# Substitutions in a minibinder against tRNA-specific adenosine deaminase

The target was tRNA-specific adenosine deaminase, which converts adenosine to inosine at the wobble position of tRNA. The site lay along one face of its N-terminal helix and took in a neighbouring loop and strand.

Target sequence: MNGSELDHFYMQLAMEEAEKAAAKGEVPIGAVIVRDGEVIARAHNLRETTQNAVTHAELLAIQEACQKLGSWRLENTQLYVTLEPCPMCAGAILQSRIPRVIYGARDVKAGSVDSLYRLLNDERFNHQCDVTENVLAEECGQLLTNFFRALRENKKKKKRESLL

Starting sequence of the 88-residue binder: MTKKEKLQKLKEEAENADEEIKPILQKLFKLADISIDVENSKNFSPEDKKNVVRIFRDDVVGPYAKIKDDKELKDILEKMLDIVTAEN

This is the structural model for those sequences.
């Protein structure tokens, strides 16, 4: 089992954010940012709600944390996210100087930490992160599986109802 | 009795709970278990342990107790909170 008990605690909080996204019809991805044991930001995916391609859980959490600290530098923080960051969010993590990233499920299609790219450990950048992968990975992945299964079943139901 | 043993007894009591609240309880029991694991660990500072208990009480359980007007849920959450927040 990857991650400490404390990492599991904070990832469970990120999963609660992911469930809030699912309740809104959003892909269930959640994130929390922790500093000195305090949760200073929590967010979830809002792409459909905002019709904005960049309103990902990580990006929204980074914006909230920066606002709360009054700084673009998120030093001495940890980012917990339920799905491996995409290229955009990996870039935002680097730009905000977050020193540690913990993610749940891998994203084989867009993940840019350990899947398509390794952006958070590329020595050519002026910042690198400590990465802990696969924390509650099965549980985080199940949220996504359940969401897309429900989406497919709703599609089938609407099609059947339109034929009756 | 240990906190884990008390929590296990409460889980067994909650098996008789209304089906509507069982999904909420399952999630909160999981967080309660992890909170106790952090408390029992030799790997964390006293401050880390206090932060976990405070977050569980104020940011996790508290909102459910305020929002959901369900006596059975509220009674179980109060017992769960008493177990997790107890002083050693």
């Amino acid at each position: 089992m990857n991650g400490s008990e404390l990492d599991h605690f904070y990832m469970q909080l990120a999963m609660e954010e992911a469930e809030k996204a699912a309740a809104k019809g959003e892909v269930p991805i959640g994130a929390v940012i922790v500093r000195d044991g305090e949760v200073i930001a929590r967010a979830h995916n809002l792409r459909e709600t905002t019709q904005n391609a960049v309103t990902h859980a990580e990006l929204l959490a980074i914006q909230e944390a920066c606002q709360k600290l009054g700084s673009w530098r998120l030093e001495n923080t940890q980012l917990y996210v339920t799905l491996e960051p995409c290229p955009m969010c990996a870039g935002a993590i680097l730009q905000s100087r977050i020193p540690r990233v913990i993610y749940g499920a891998r994203d084989v299609k867009a993940g840019s930490v350990d899947s398509l790219y390794r952006l958070l450990n590329d020595e050519r950048f002026n910042h690198q992160c400590d990465v802990t992968e696969n924390v509650l990975a099965e549980e985080c992945g199940q949220l996504l599986t359940n969401f897309f299964r429900a989406l497919r079943e709703n599609k089938k139901k609407k099609k059947r109802e339109s034929l009756l | 009795m240990t906190k884990k043993e008390k929590l296990q007894k409460l889980k067994e009591e909650a098996e008789n709970a209304d089906e509507e609240i069982k999904p909420i309880l399952q999630k909160l029991f999981k967080l309660a278990d992890i909170s106790i694991d952090v408390e029992n660990s030799k790997n964390f500072s006293p401050e880390d342990k206090k932060n976990v208990v405070r977050i569980f009480r104020d940011d996790v359980v508290g909102p459910y107790a305020k929002i959901k007007d369900d006596k059975e849920l509220k009674d179980i959450l109060e017992k769960m909170l008493d177990i997790v927040t107890a002083e050693n």

All structures and outcomes here were computed, so experiments might show different effects. Binder helices 2 and 3 and the loop between them covered the site, with binder L31, I34, V52 and I55 gathered around target F9. Each mutant was made from and compared with the working design, the best sequence up to that point.

## The connecting loop and helix 2

N43K changed a binder loop asparagine that had no steady contact with the target. Predicted affinity increased, and the mutant became the working design. The lysine formed a salt bridge with target E5, probably because it supplied both the reach and the positive charge that asparagine lacked.

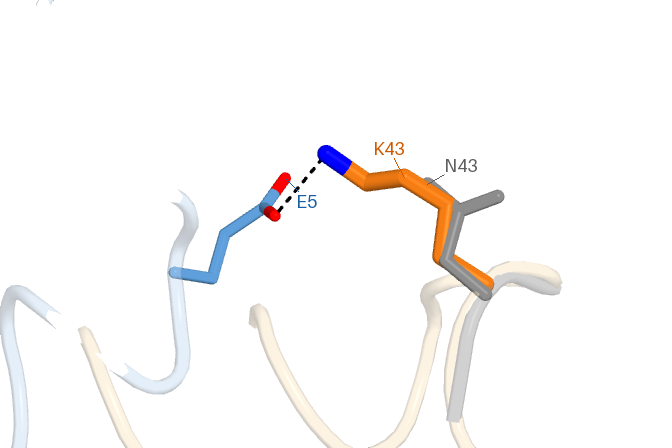
Binder N43K beside target E5, with the old side chain in gray, the new one in orange and the target in blue. Here and below, any dashes link polar atoms that lie close in one sampled model; some don't hold up in repeat predictions, and the text doesn't count them.

I34L and V38K were made together in helix 2, where I34 rested against target H8 and F9, and V38 against target E5. The mutant came out far behind in the prediction and was dropped. It could not be placed reliably on the target. A reshaped side chain beside F9 or a partly buried lysine might have spoiled the fit, but the two effects could not be separated.

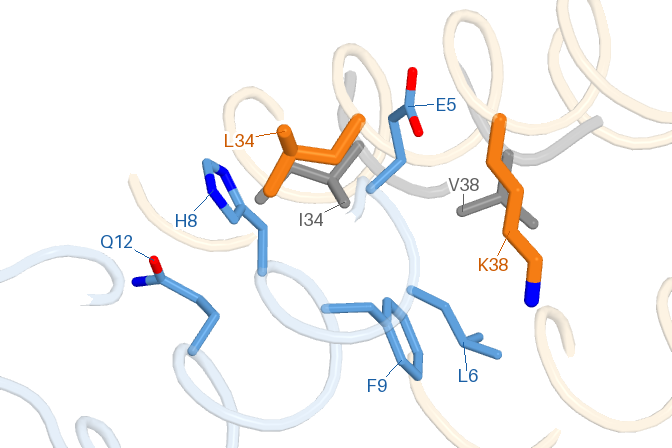
I34L and V38K laid onto the earlier design's pose, with target E5, L6, H8, F9 and Q12.

## Helix 3

D59A removed a binder carboxylate that formed a salt bridge with target R42. Predicted affinity decreased sharply, so D59 stayed. No dependable pose emerged, suggesting that the aspartate helped to position helix 3, perhaps through that charge pair.

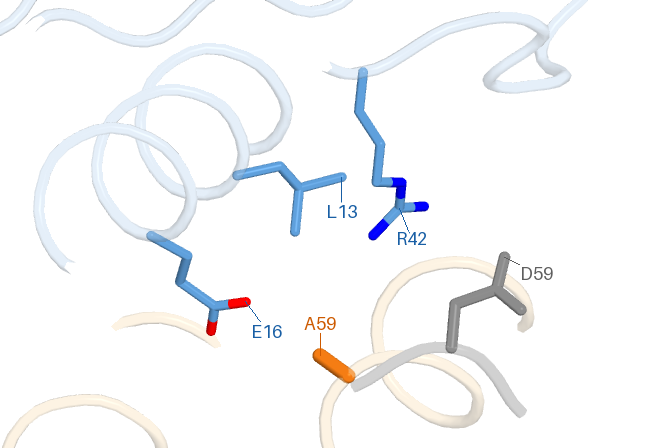
D59A laid onto the earlier design's pose, with target L13, E16 and R42.

The next mutant combined D48V and R54S. Binder D48 lay against target L6, while R54 only grazed target G37 and E38. The pair was far inferior by the score and was discarded. V48 made marginal contact with target L6, D36 and G37, and S54 had no steady partner. The whole binder shifted, losing packing on target H8, L13 and E19 and bringing its D37 near the like-charged target E5. New contacts from binder K27 to target Q12 and from binder N51 to the backbone of target D36 apparently did not compensate. Neither substitution could be blamed alone.

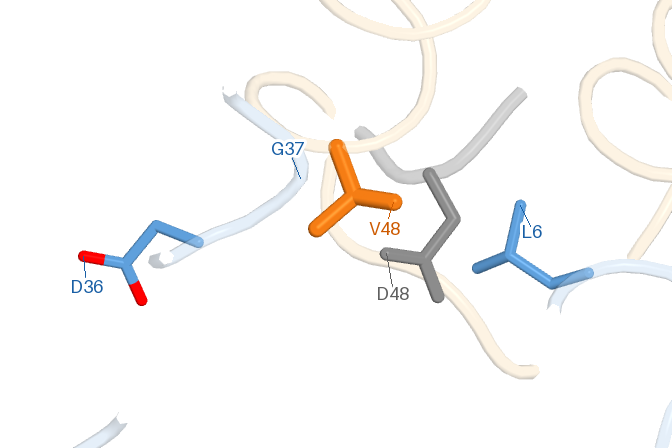
D48V with target L6, D36 and G37.

V52I added one carbon to a binder valine that touched target F9. This mutant came out behind in the prediction, and valine was retained. Isoleucine reached target L6 and Y10 as well as F9, so the wider contact may have reflected crowding in an already filled space.

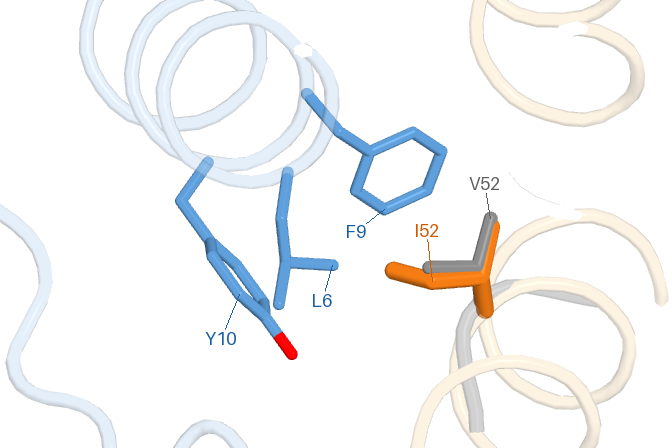
V52I with target L6, F9 and Y10.

## Around target F9 and the neighbouring loop

I34S put a small polar residue where the binder's isoleucine had leaned on target H8 and F9. It was superior by the score and was carried forward. Serine still touched F9 and made hydrogen bonds to the F9 backbone and to target Q12. The backbone of binder L31 also gained a hydrogen bond to Q12, while binder D48 lost its packing on target L6. This edge of the hydrophobic patch offered polar partners, which a hydroxyl probably served better than a hydrocarbon.

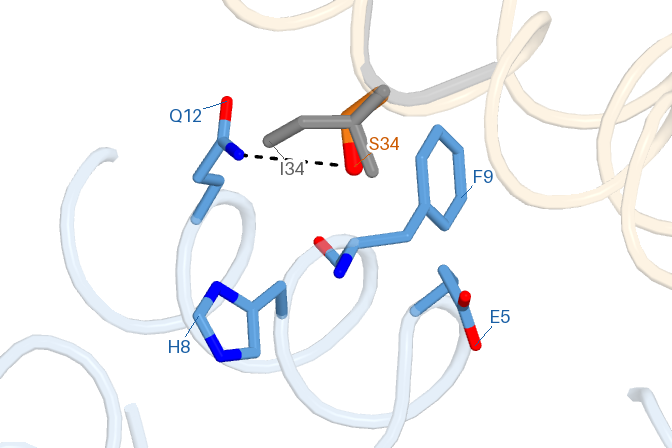
I34S with target E5, H8, F9 and Q12.

I55S made the same exchange in helix 3, at another isoleucine in contact with target F9. Predicted affinity decreased, and I55 was kept. Serine still met F9, binder S35 and F56 closed in on that ring, and binder V52 reached target L6, but the backbone hydrogen bond from binder L31 to target Q12 disappeared. The likely cost was burying less nonpolar surface without gaining a partner for the hydroxyl.

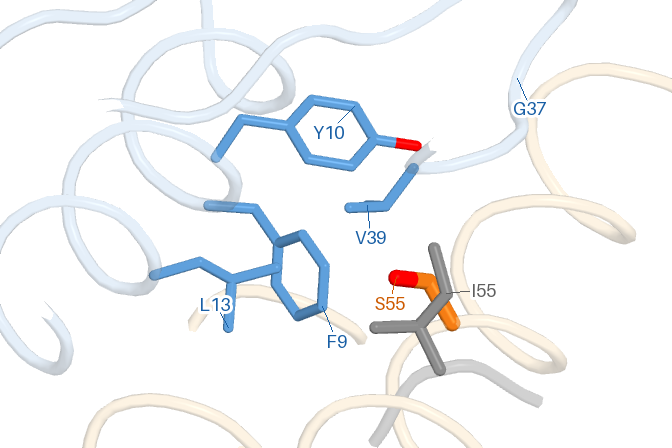
I55S with target F9, Y10, L13, G37 and V39.

E47K reversed the charge of a helix 3 residue that had no lasting target contact. The prediction was essentially level, and the working design stood. Lysine only brushed target D36, presumably too loosely for the opposite charges to matter.

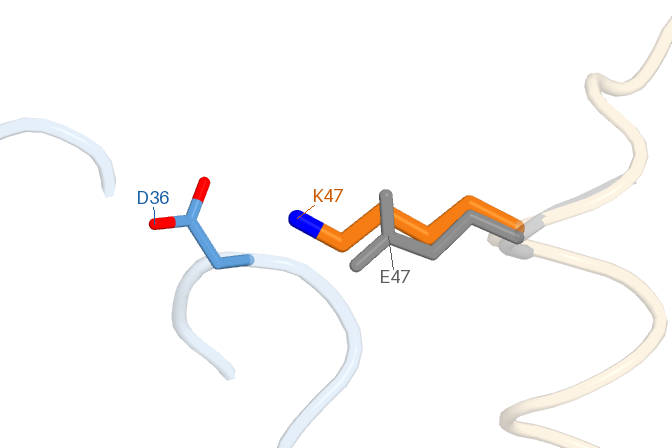
E47K with target D36.

S35A and I67E came as a pair. Binder S35 lightly touched target F9, and I67 had no regular partner on the target. The mutant came out ahead in the prediction, and both substitutions joined the working design. A35 settled against F9, while E67 remained out of steady contact. A methyl group plausibly suited the aromatic ring better than a hydroxyl, although an indirect contribution from E67 could not be excluded.

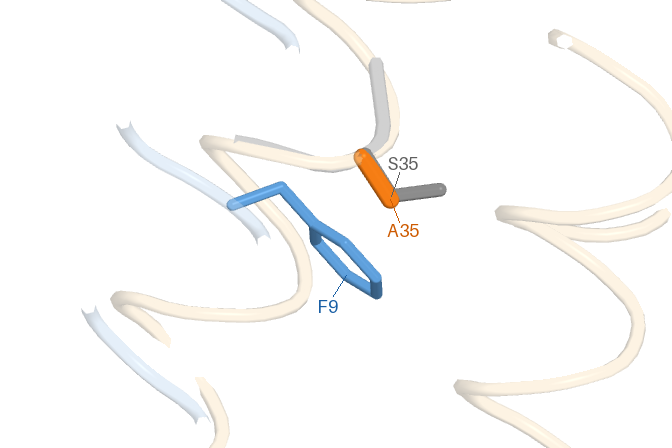
S35A with target F9.

V52F placed an aromatic ring at the binder valine that sat against target F9. By the score it was far inferior, and it was set aside. The complex had no trustworthy pose. Together with V52I, this suggested a tight space in which the penalty grew with side-chain size.

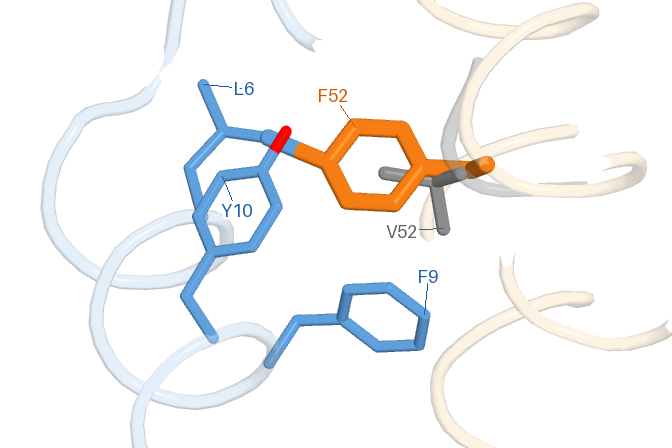
V52F with target L6, F9 and Y10.

L31Y replaced a helix 2 leucine that spanned target F9, Q12 and E16. Predicted affinity hardly moved, so leucine stayed. Tyrosine lay against target F9, Q12 and L13 and hydrogen-bonded to the Q12 backbone. Binder K27 gained a salt bridge to target E16 but lost packing on target E19, and these gains and losses seemed to cancel.

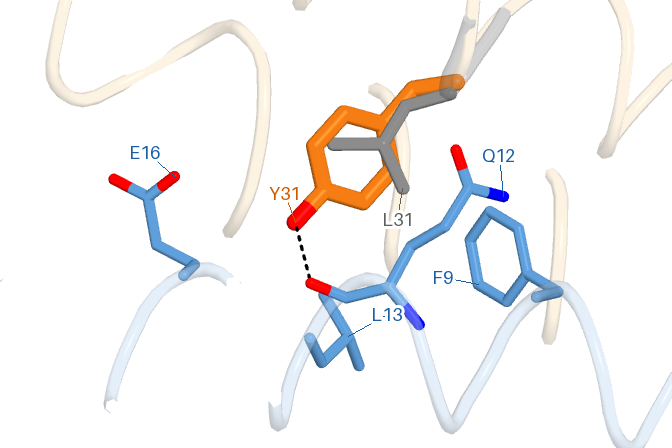
L31Y with target F9, Q12, L13 and E16.

## Helix 3 along the target's loop and strand

R54K kept the positive charge of a binder arginine that just skimmed target G37. The mutant was about equal by the score and was not adopted. Lysine found no steady contact, but there had probably been little to lose.

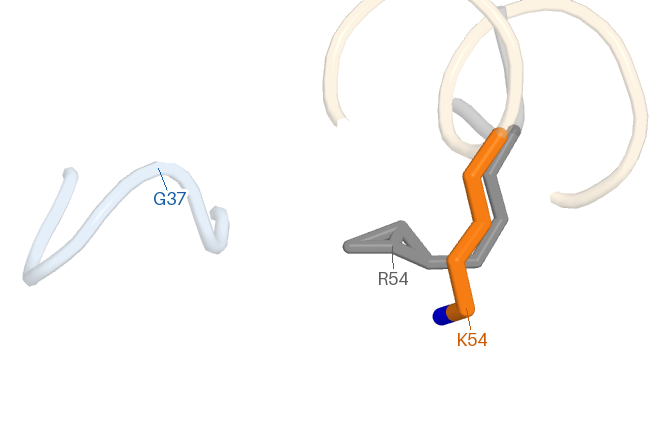
R54K with target G37.

R54N swapped the same arginine, with its faint contact to target G37, for a shorter, neutral amide. Predicted affinity was again about unchanged, and R54 remained. Asparagine did not engage the target either, so neither length nor charge appeared important here. This made D48V the likelier cause of the earlier loss with D48V and R54S, although serine itself was never tested alone.

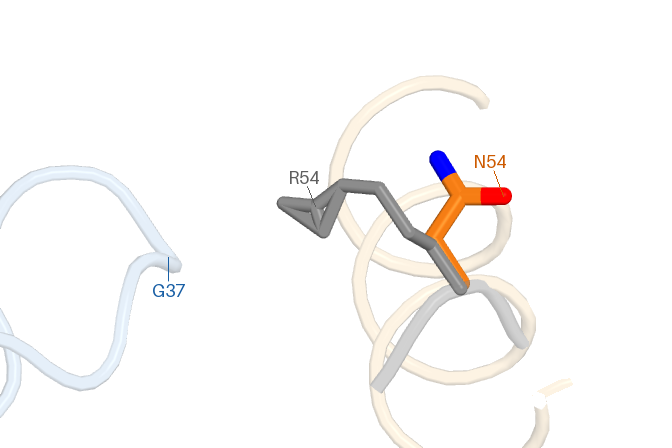
R54N with target G37.

I55Y enlarged a binder isoleucine that now contacted target F9 and Y10. The mutant fell far behind in the prediction and was rejected. Tyrosine touched target F9 and V39 and formed hydrogen bonds to target E38 and the V39 backbone. Binder F56 gained contact with F9, but position 55 no longer met Y10, and binder N51 came away from target G37. The ring may have disturbed the seating of helix 3 more than its hydrogen bonds could repay.

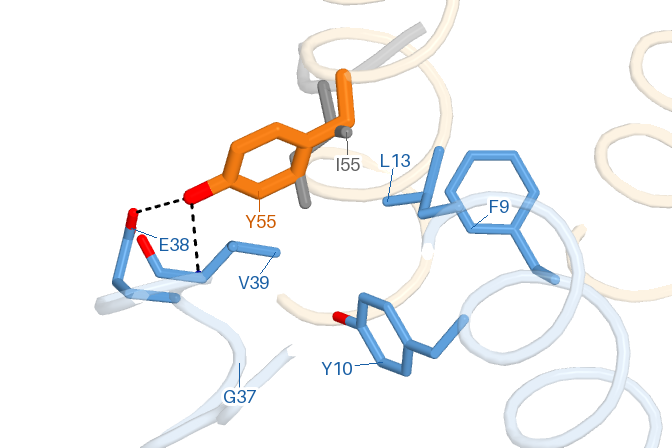
I55Y with target F9, Y10, L13, G37, E38 and V39.

N51D was paired with D59A. Binder N51 rested on target G37, and in this working design D59 only just reached target R42. Predicted affinity decreased greatly, and neither substitution was kept. No reliable pose was found. D59A alone had already caused a large loss, so the effect of N51D remained unknown. The faint R42 contact did not by itself explain the sensitivity of position 59.

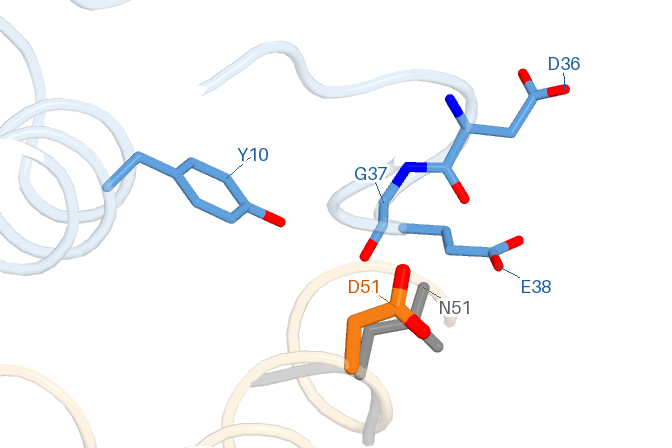
N51D laid onto the earlier design's pose, with target Y10, D36, G37 and E38.

## The whole interface

The best design carried I34S, S35A, N43K and I67E. It was far superior to the start by the score, and its interface was predicted with confidence.

Final sequence: MTKKEKLQKLKEEAENADEEIKPILQKLFKLADSAIDVENSKKFSPEDKKNVVRIFRDDVVGPYAKEKDDKELKDILEKMLDIVTAEN

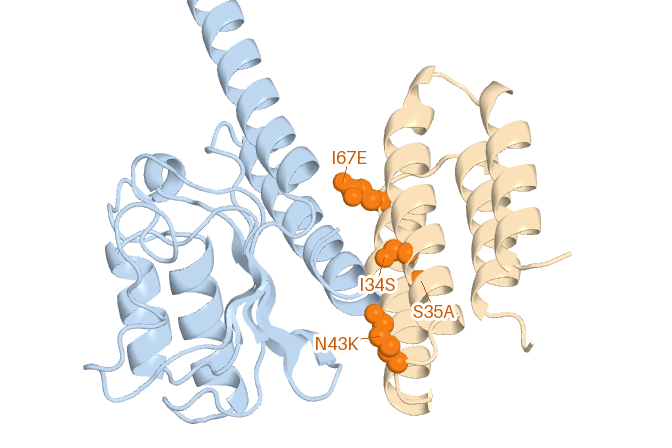
The final complex, with the target in pale blue, the binder in pale orange and the side chains that differ from the start as orange spheres.

The predictions favored a close fit around target F9, built from binder L31, A35, V52 and I55. Alanine at 35 was tested only alongside I67E, and position 31 also accepted tyrosine. Position 52 did best with valine, and 55 with a medium-sized aliphatic side chain. Binder V38 and F44 extended the packing over target E5 and L6, while N51 lay on target G37.

Around this core, the predictions favored a small hydrogen-bonding residue at binder 34 facing target Q12, a lysine at 43 facing target E5, and an aspartate at 59 near target R42. Binder K27 paired with target E19 and Y64 hydrogen-bonded to target E16, though neither was varied. The changes to avoid were extra bulk at 52, serine or tyrosine at 55, and alanine at 59, along with the pairs I34L with V38K and D48V with R54S.